# Shaping an antibody interface against a Cardinium transposase family protein

The target is a transposase family protein from the Cardinium endosymbiont of Tipula unca, and the sequence used here may represent a single domain.

Target sequence: MALTYKKLSKYPHSLRRLVGIELSQLNAILTSLTPIWSKHLRNSYDRPGRYYKHDLGSMVSLLLIYYRSYTTQEFVGYLFDLDKSNVCRIIKKLEPLLASRF

Starting antibody Fv: VH: EVKLEESGGGLVQPGGSLKLSCAASGFTSRGFLESWVRQTPDKRLELVAATFLEGKYTYYPDSVKGRFTISRDRAKNTLYLQMSSLKSEDTAMYYCTRDTMESLGFMGYWGQGTLVTVSA VL: DIVMTQSQKFMSTSVGDRVTVTCKASQNVNKFLAWYQQKPGQSPKGLIYSASNRASGVPDRFIGSGSGTDFTLTISNVQSGDLAEYFCQQYNRSPLTFGAGTKLELK

Predicted structure:
Amino acid sequence: MALTYKKLSKYPHSLRRLVGIELSQLNAILTSLTPIWSKHLRNSYDRPGRYYKHDLGSMVSLLLIYYRSYTTQEFVGYLFDLDKSNVCRIIKKLEPLLASRF
Amino acid sequence: EVKLEESGGGLVQPGGSLKLSCAASGFTSRGFLESWVRQTPDKRLELVAATFLEGKYTYYPDSVKGRFTISRDRAKNTLYLQMSSLKSEDTAMYYCTRDTMESLGFMGYWGQGTLVTVSA
Amino acid sequence: DIVMTQSQKFMSTSVGDRVTVTCKASQNVNKFLAWYQQKPGQSPKGLIYSASNRASGVPDRFIGSGSGTDFTLTISNVQSGDLAEYFCQQYNRSPLTFGAGTKLELK
Repeated sequence: MALTYKKLSKYPHSLRRLVGIELSQLNAILTSLTPIWSKHLRNSYDRPGRYYKHDLGSMVSLLLIYYRSYTTQEFVGYLFDLDKSNVCRIIKKLEPLLASRF
Repeated sequence: EVKLEESGGGLVQPGGSLKLSCAASGFTSRGFLESWVRQTPDKRLELVAATFLEGKYTYYPDSVKGRFTISRDRAKNTLYLQMSSLKSEDTAMYYCTRDTMESLGFMGYWGQGTLVTVSA
Repeated sequence: DIVMTQSQKFMSTSVGDRVTVTCKASQNVNKFLAWYQQKPGQSPKGLIYSASNRASGVPDRFIGSGSGTDFTLTISNVQSGDLAEYFCQQYNRSPLTFGAGTKLELK
């Protein structure tokens, strides 16, 4: 029911239309972000599991869908089975990491 | 129809200031990257200011850091470049650019450019 | 910063020919590589994104290829309207950087 990177990756054409980039490009972004994200989790006082129900791929997909469309954080939360507060937290944590890549 | 239109260029003396504007119309998405790229007389292209994620993050190369400021007016859908302490090497055609939804960071949209000449 | 090198500043060709413009990155940019076309008196125009994908409205004779550090733009059946300057640009890592350009001229 909930969107995940795993579900999206099974259907590359649907992924491209929803996320706005090709699966291979999304994977390249994830590869470059994974060590940065892992370091962030190790350095955080917050417990990683409580803030991040989903894998990095799903969270980046959520962020890209949010910026591709004029939709709300509540709507993308519905798609990924997250409430608005968790969506907001994910966006705030991932935005600087994604921006550092560009 | 998507359009970017720069304005505000002109002749200015060294040490002077100038504010460039880029009016955007026809866009149907938030956009990930908005930037100013200049082309110097030798035709080289250089990014001089970028804003990411609707203005939350900015980048400036060392050559303009502290002198140039990118900003936007969301209500007017306009991107600005405030330039100060201008030098002769800042003489260039200044383009605003915006990425497309085809690929993050790809400058698929360019304005027509506005010329800035810094000369005594 | 990632340095983008276009080793040929000028290339001479004839209508109907096939030409290949090269671009080398100083470090891996994966497939985050774009090509821009700039005709005289005009602003740059997005031609290729993601190394090999043509932007909307770009004819099939423009073929981008490569990954990592070595990239090419091949123009088959060159038309007079293809006589322009071509720039590569990486967008894998900030700052976004451009090659110095390759000007395609008629023999």

The site is mostly helical and draws on three stretches of the target: Arg16 to Ser32, Leu64 to Tyr70, and Ile91 to Phe102. Binder residues carry the prefix H: or L: for the heavy or light chain, while target residues have none. Numbering is sequential along each chain and follows no antibody scheme. All structures and outcomes are computed rather than measured.

## CDR-H2 and the light-chain loops

Trial 1 introduces H:K56R/H:Y57I, which on this prediction would weaken binding. In the starting design, H:Lys56 forms a salt bridge with Glu95, and H:Tyr57 lies against Glu95, Pro96 and Ala99. The variant cannot be placed reliably on the target, so disruption of this patch is only a plausible explanation.

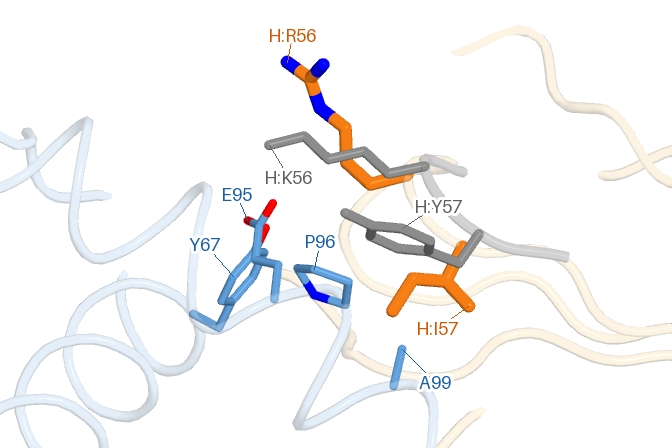
H:K56R/H:Y57I laid onto the earlier design's pose near Tyr67, Glu95, Pro96 and Ala99, with old side chains gray, new ones orange and target residues blue. Dashes in these pictures mark polar contacts in a single prediction; the text goes by what most predictions agree on, which may be fewer bonds.

Trial 2 evaluates H:L53V/L:S50L, and the variant is predicted to bind about as tightly as the starting design. The smaller H:Val53 still reaches Tyr67 and Glu95. L:Leu50 gives up serine's hydrogen bond to Gln25 and rests against Glu22 instead. The exchange appears tolerated, but neither substitution is kept.

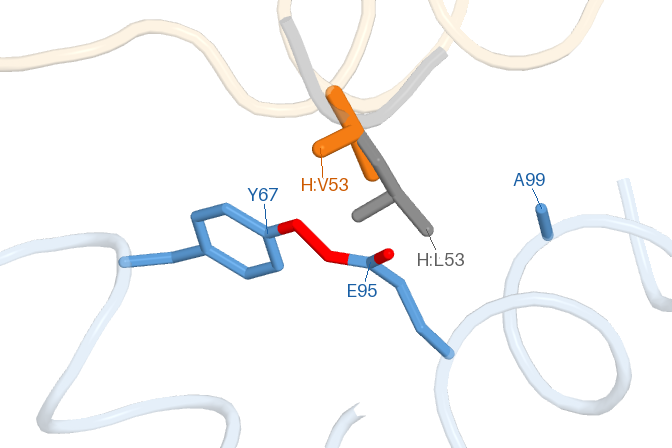
H:L53V beside Tyr67, Glu95 and Ala99.

In trial 3, L:N92Q seems to do little to predicted binding. L:Asn92 hydrogen-bonds to Arg101 through both side chain and backbone, whereas the longer glutamine only grazes it. New contacts from H:Leu104 to Ile21 and Gln25 may compensate. The starting design stays in place.

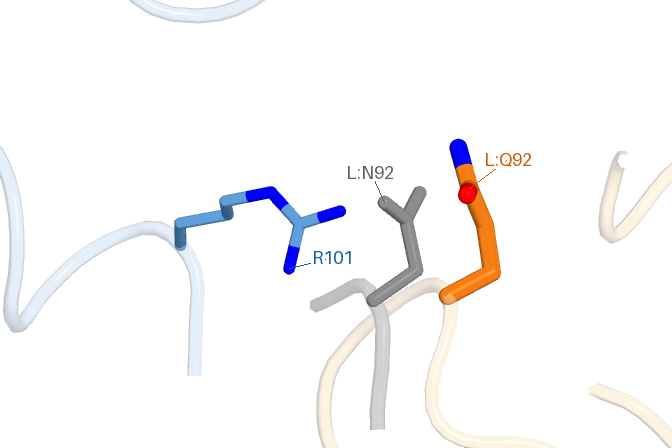
L:N92Q beside Arg101.

Trial 4 makes H:L53I/L:K31N, which is predicted to strengthen binding. H:Ile53 touches Tyr67 and Glu95, as leucine does. L:Lys31 has no stable contact, but L:Asn31 hydrogen-bonds to Glu22, Ser24 and Gln25. A short amide that both donates and accepts hydrogen bonds plausibly suits this polar patch, although its effect is not isolated. The variant becomes the best design so far.

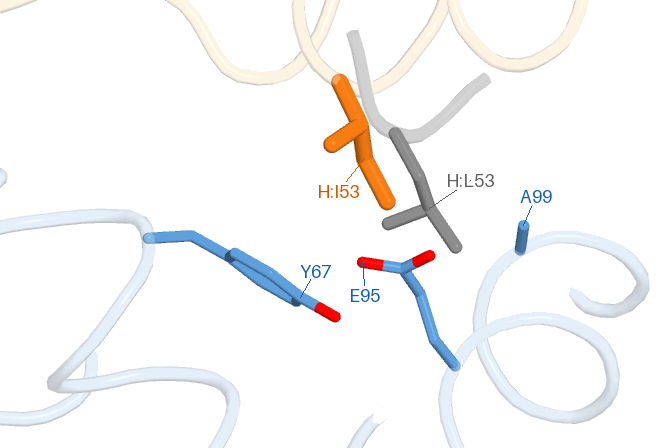
H:L53I beside Tyr67, Glu95 and Ala99.

Trial 5 tests H:F32L/H:I53L, giving a binder modelled as about equal to the best design so far. H:Phe32 meets Phe102, while H:Leu32 instead lies against Tyr67 and Arg68. Position H:53 keeps its partners, but CDR-H3 loses backbone hydrogen bonds to Arg16, Gly20 and Arg68. Gains and losses may cancel, and the pair is set aside.

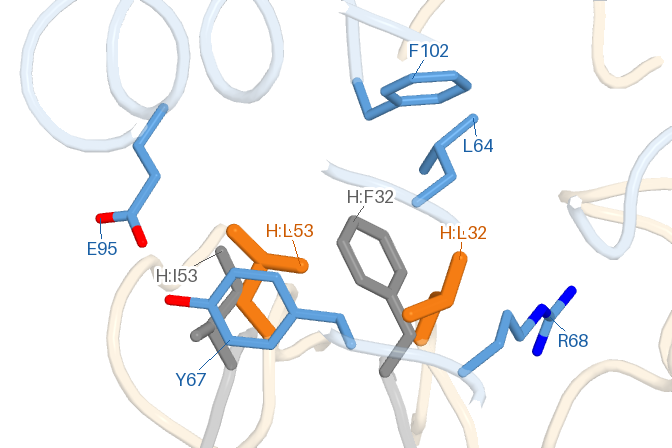
H:F32L/H:I53L among Leu64, Tyr67, Arg68, Glu95 and Phe102.

In trial 6, H:Y57N/L:S50Q seems to hurt predicted binding severely. H:Tyr57 hydrogen-bonds to Glu95 and covers Pro96 and Ala99, all of which asparagine scarcely reaches, and the neighbouring H:Lys56 salt bridge disappears. L:Gln50 touches Gln25 without serine's hydrogen bond. Too short a side chain at H:57 is a likely cause, though the light-chain substitution may contribute.

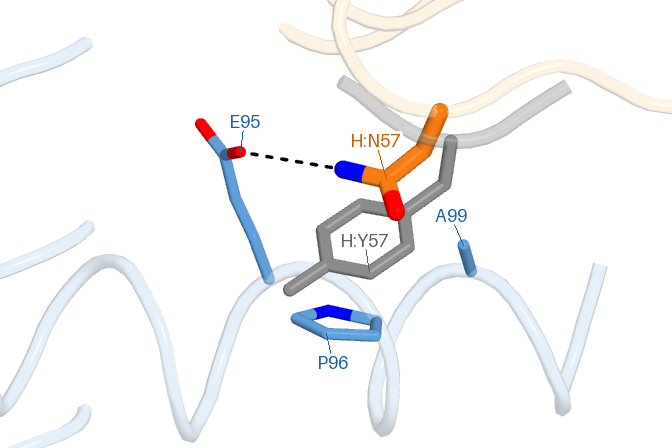
H:Y57N near Glu95, Pro96 and Ala99, with the old binder laid onto the new pose.

Trial 7 introduces L:N31S/L:S94L, which is expected to weaken binding. L:Ser31 loses the hydrogen bonds to Glu22, Ser24 and Gln25. L:Leu94 leans on Phe102 but lacks the bonds that L:Ser94 makes to that residue's backbone. Polar contacts thus fall away at separate sites, and either loss could matter.

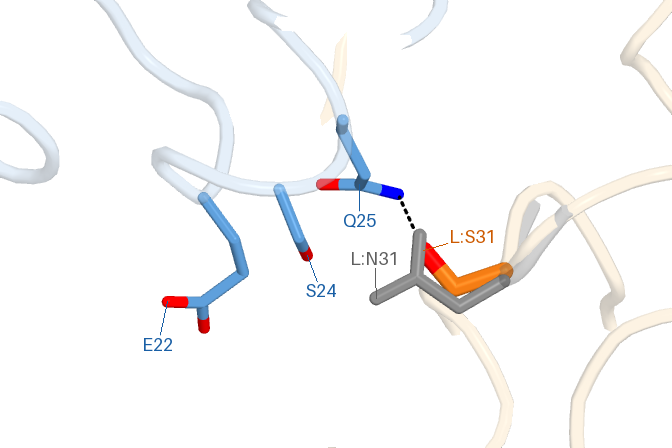
L:N31S beside Glu22, Ser24 and Gln25.

## CDR-H3 and the surrounding loops

Trial 8 evaluates H:E102D/L:R93W, and predicted affinity stays near that of the best design so far. H:Asp102 forms a salt bridge with Arg68 in place of glutamate's backbone hydrogen bond to Arg16. L:Trp93 settles against Arg101, which L:Arg93 only brushes. These chemically reasonable contacts bring no evident gain, and the pair is not retained.

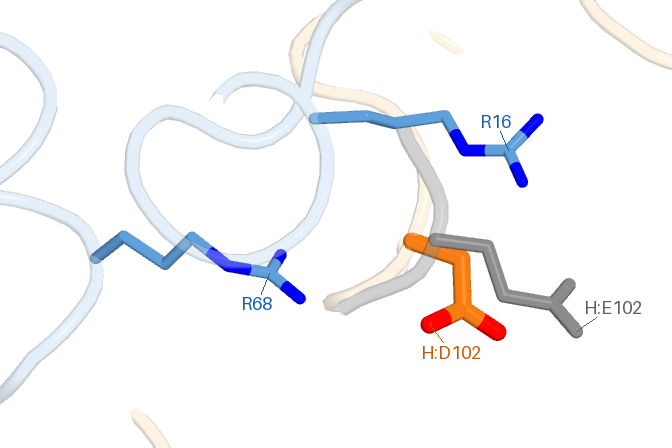
H:E102D with Arg16 and Arg68.

In trial 9, H:S29K appears to make little difference to computed binding. Serine's contact with Tyr70 is lost, and lysine finds no lasting partner, suggesting that this contact is dispensable. The trial 4 design remains the reference.

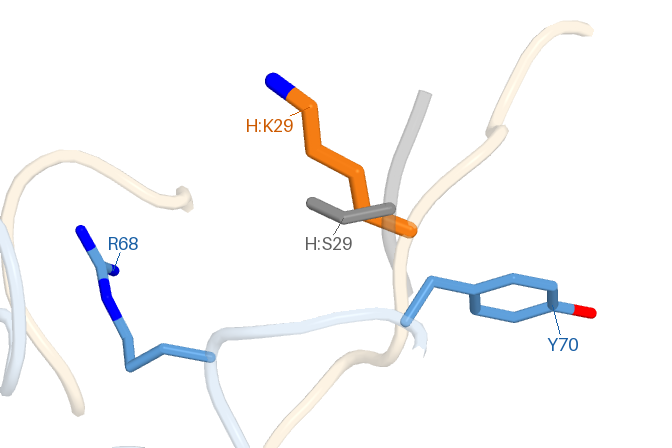
H:S29K near Arg68 and Tyr70.

Trial 10 makes H:E102R/H:L104P, which on this prediction would loosen binding. H:Arg102 loses the backbone hydrogen bond to Arg16 and brings a like charge close to it. H:Pro104 touches Ile21 and Phe102, abandoning leucine's contact with Leu64 and its backbone bond to Gly20. Charge repulsion and proline's lack of an amide hydrogen are both credible causes.

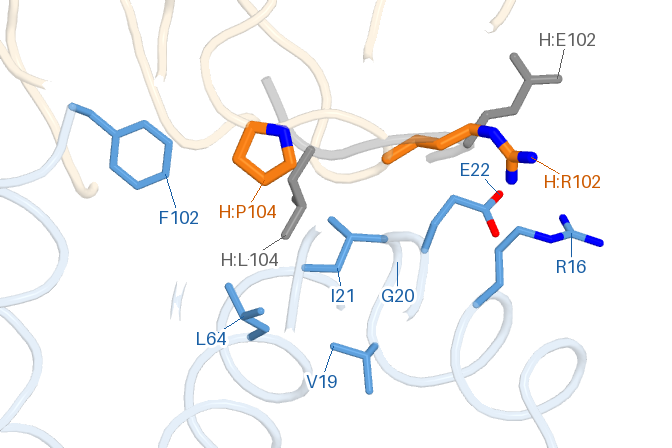
H:E102R/H:L104P near Arg16, Gly20, Ile21, Leu64 and Phe102.

Trial 11 tests H:E54A/L:N31S, and the result is predicted to bind about as well as the best design so far. H:Glu54 only skims Tyr70, so alanine forfeits little. L:Ser31 this time keeps a backbone hydrogen bond to Gln25. Serine can therefore be tolerated here, which casts suspicion on L:S94L in trial 7. Neither substitution is carried forward.

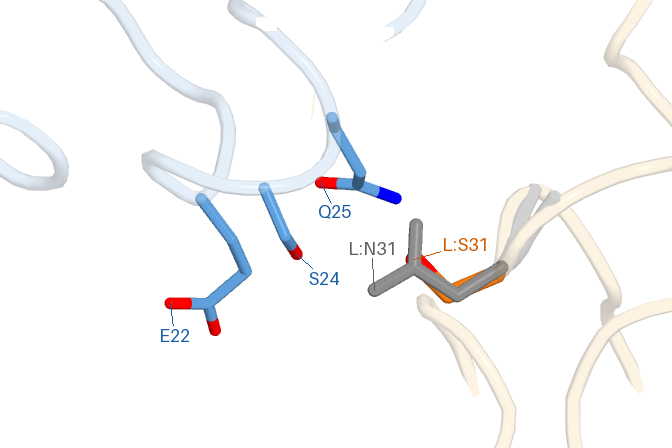
L:N31S with Glu22, Ser24 and Gln25.

In trial 12, H:F32L/H:G105L seems to help predicted binding. H:Leu32 meets Tyr67 in place of Phe102, while H:Leu105 reaches Phe102 from a position where glycine has no stable contact. The leucines may be complementary, one covering the aromatic ring that the other leaves, but H:G105L is not tested alone. Both enter the best design so far.

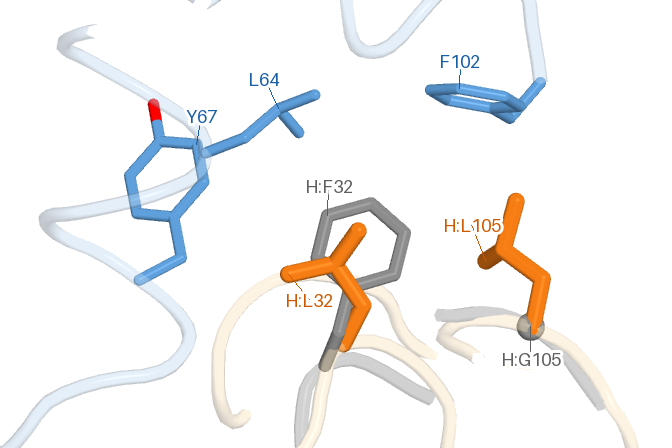
H:F32L/H:G105L among Leu64, Tyr67 and Phe102.

## The Gln25 patch and the aromatic surfaces

Trial 13 introduces L:N31L/L:R93W, which is modelled to weaken binding. L:Leu31 loses asparagine's hydrogen bond to Gln25 and hardly meets Ser24. L:Trp93 stays against Arg101, removing a like charge but also a hydrogen bond to its backbone. Since tryptophan is tolerated in trial 8, leucine at the polar patch is the likelier cause, although the backgrounds differ.

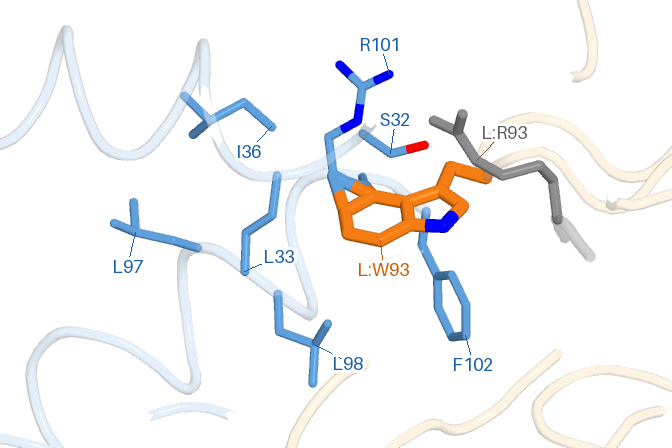
L:R93W with Arg101, Phe102 and nearby target residues including Ser32 and Leu98.

Trial 14 evaluates H:L32A/H:S103F, yielding a predicted looser binder than the best design so far. H:Ala32 no longer reaches Tyr67, and H:Phe103, like the serine it replaces, makes only glancing contact near Gly20. L:Arg93 also parts from Arg101. The pair seems to remove useful packing while adding bulk that finds little to hold.

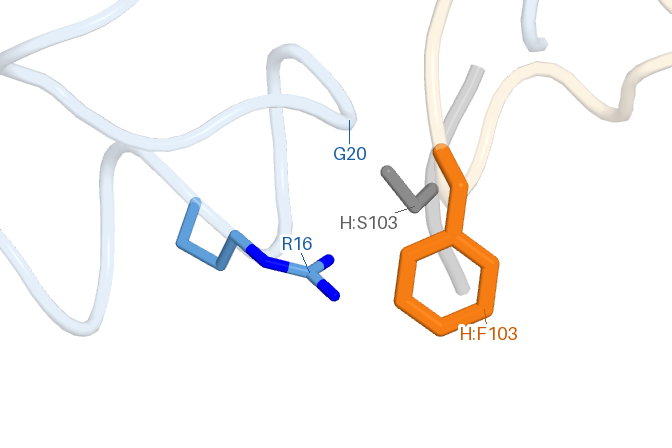
H:S103F near Arg16 and Gly20.

In trial 15, H:S29T/H:Y57K seems to leave predicted binding much the same. H:Lys57 gives up tyrosine's contacts with Glu95 and Pro96, but retains Ala99 and hydrogen-bonds to the Phe102 backbone. H:Thr29 bonds to the backbone of Tyr67 and Arg68 in place of Tyr70. Lysine's reach, threonine's new bonds or both may offset the missing ring. The pair is not kept.

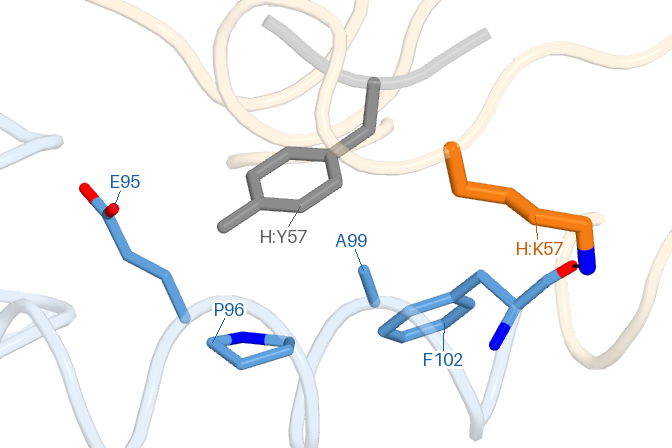
H:Y57K beside Glu95, Pro96, Ala99 and Phe102.

Trial 16 makes L:N31V/L:N53G, which on this prediction would reduce affinity. L:Val31 sits against Ser24 and Gln25 without asparagine's hydrogen bond, and L:Gly53 loses the bond to Glu22. The bond from L:Tyr49 to Arg16 also goes. Nonpolar contact appears a poor replacement for hydrogen bonding here, though the two substitutions cannot be separated.

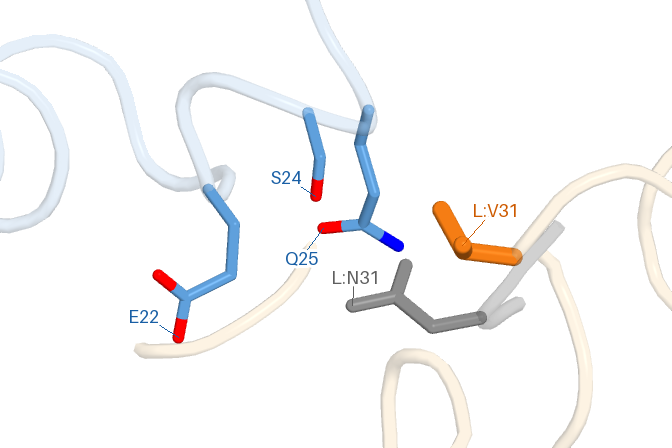
L:N31V beside Glu22, Ser24 and Gln25.

Trial 17 tests H:F52Y, and the variant is predicted to bind more tightly than the best design so far. Both rings lie against Phe102, and the added hydroxyl gains no evident partner. The improvement belongs to this single substitution, which is kept, but the contacts do not explain it.

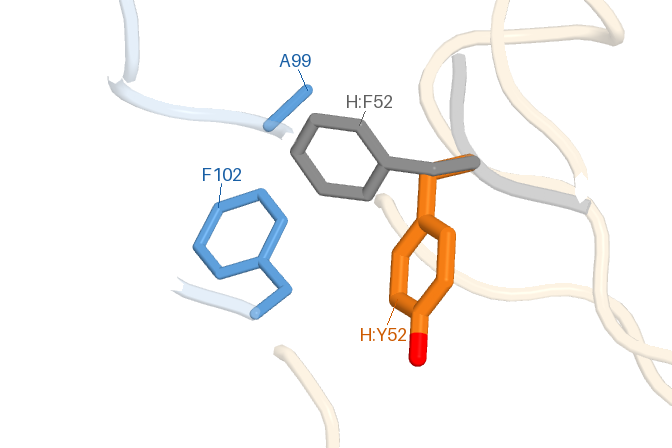
H:F52Y beside Ala99 and Phe102.

## The interface as a whole

The best design overall carries H:F32L/H:F52Y/H:L53I/H:G105L/L:K31N. Its interface is modelled with confidence, and it is predicted to bind far better than the starting design.

Final sequence: VH: EVKLEESGGGLVQPGGSLKLSCAASGFTSRGLLESWVRQTPDKRLELVAATYIEGKYTYYPDSVKGRFTISRDRAKNTLYLQMSSLKSEDTAMYYCTRDTMESLLFMGYWGQGTLVTVSA VL: DIVMTQSQKFMSTSVGDRVTVTCKASQNVNNFLAWYQQKPGQSPKGLIYSASNRASGVPDRFIGSGSGTDFTLTISNVQSGDLAEYFCQQYNRSPLTFGAGTKLELK

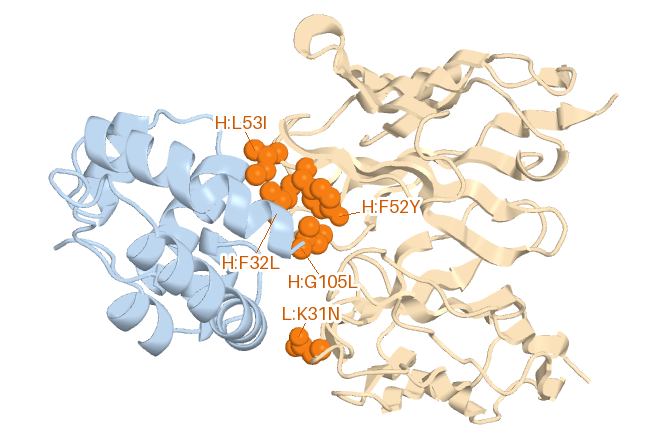
The whole final complex, with the target pale blue, the binder pale orange and side chains that differ from the start as orange spheres.

The predictions favor hydrophobic cover for the target's Tyr67 and Phe102: leucines together at H:32 and H:105, an aliphatic residue at H:53, and tyrosine over phenylalanine at H:52. Along Glu95 to Ala99, they favor the positive charge of H:Lys56 beside a far-reaching side chain at H:57, with tyrosine the best supported. Around Glu22, Ser24 and Gln25, they favor small hydrogen-bonding residues, notably asparagine at L:31 and L:53. H:Arg30, H:Leu104 and L:Ser94 complete the modelled interface with hydrogen bonds to the target's backbone.

The changes to avoid are inferred from paired substitutions and are correspondingly less certain. The predictions disfavor asparagine or isoleucine at H:57, nonpolar side chains at L:31, leucine at L:94, alanine at H:32 alongside added bulk at H:103, and a positive charge facing Arg16 alongside proline at H:104.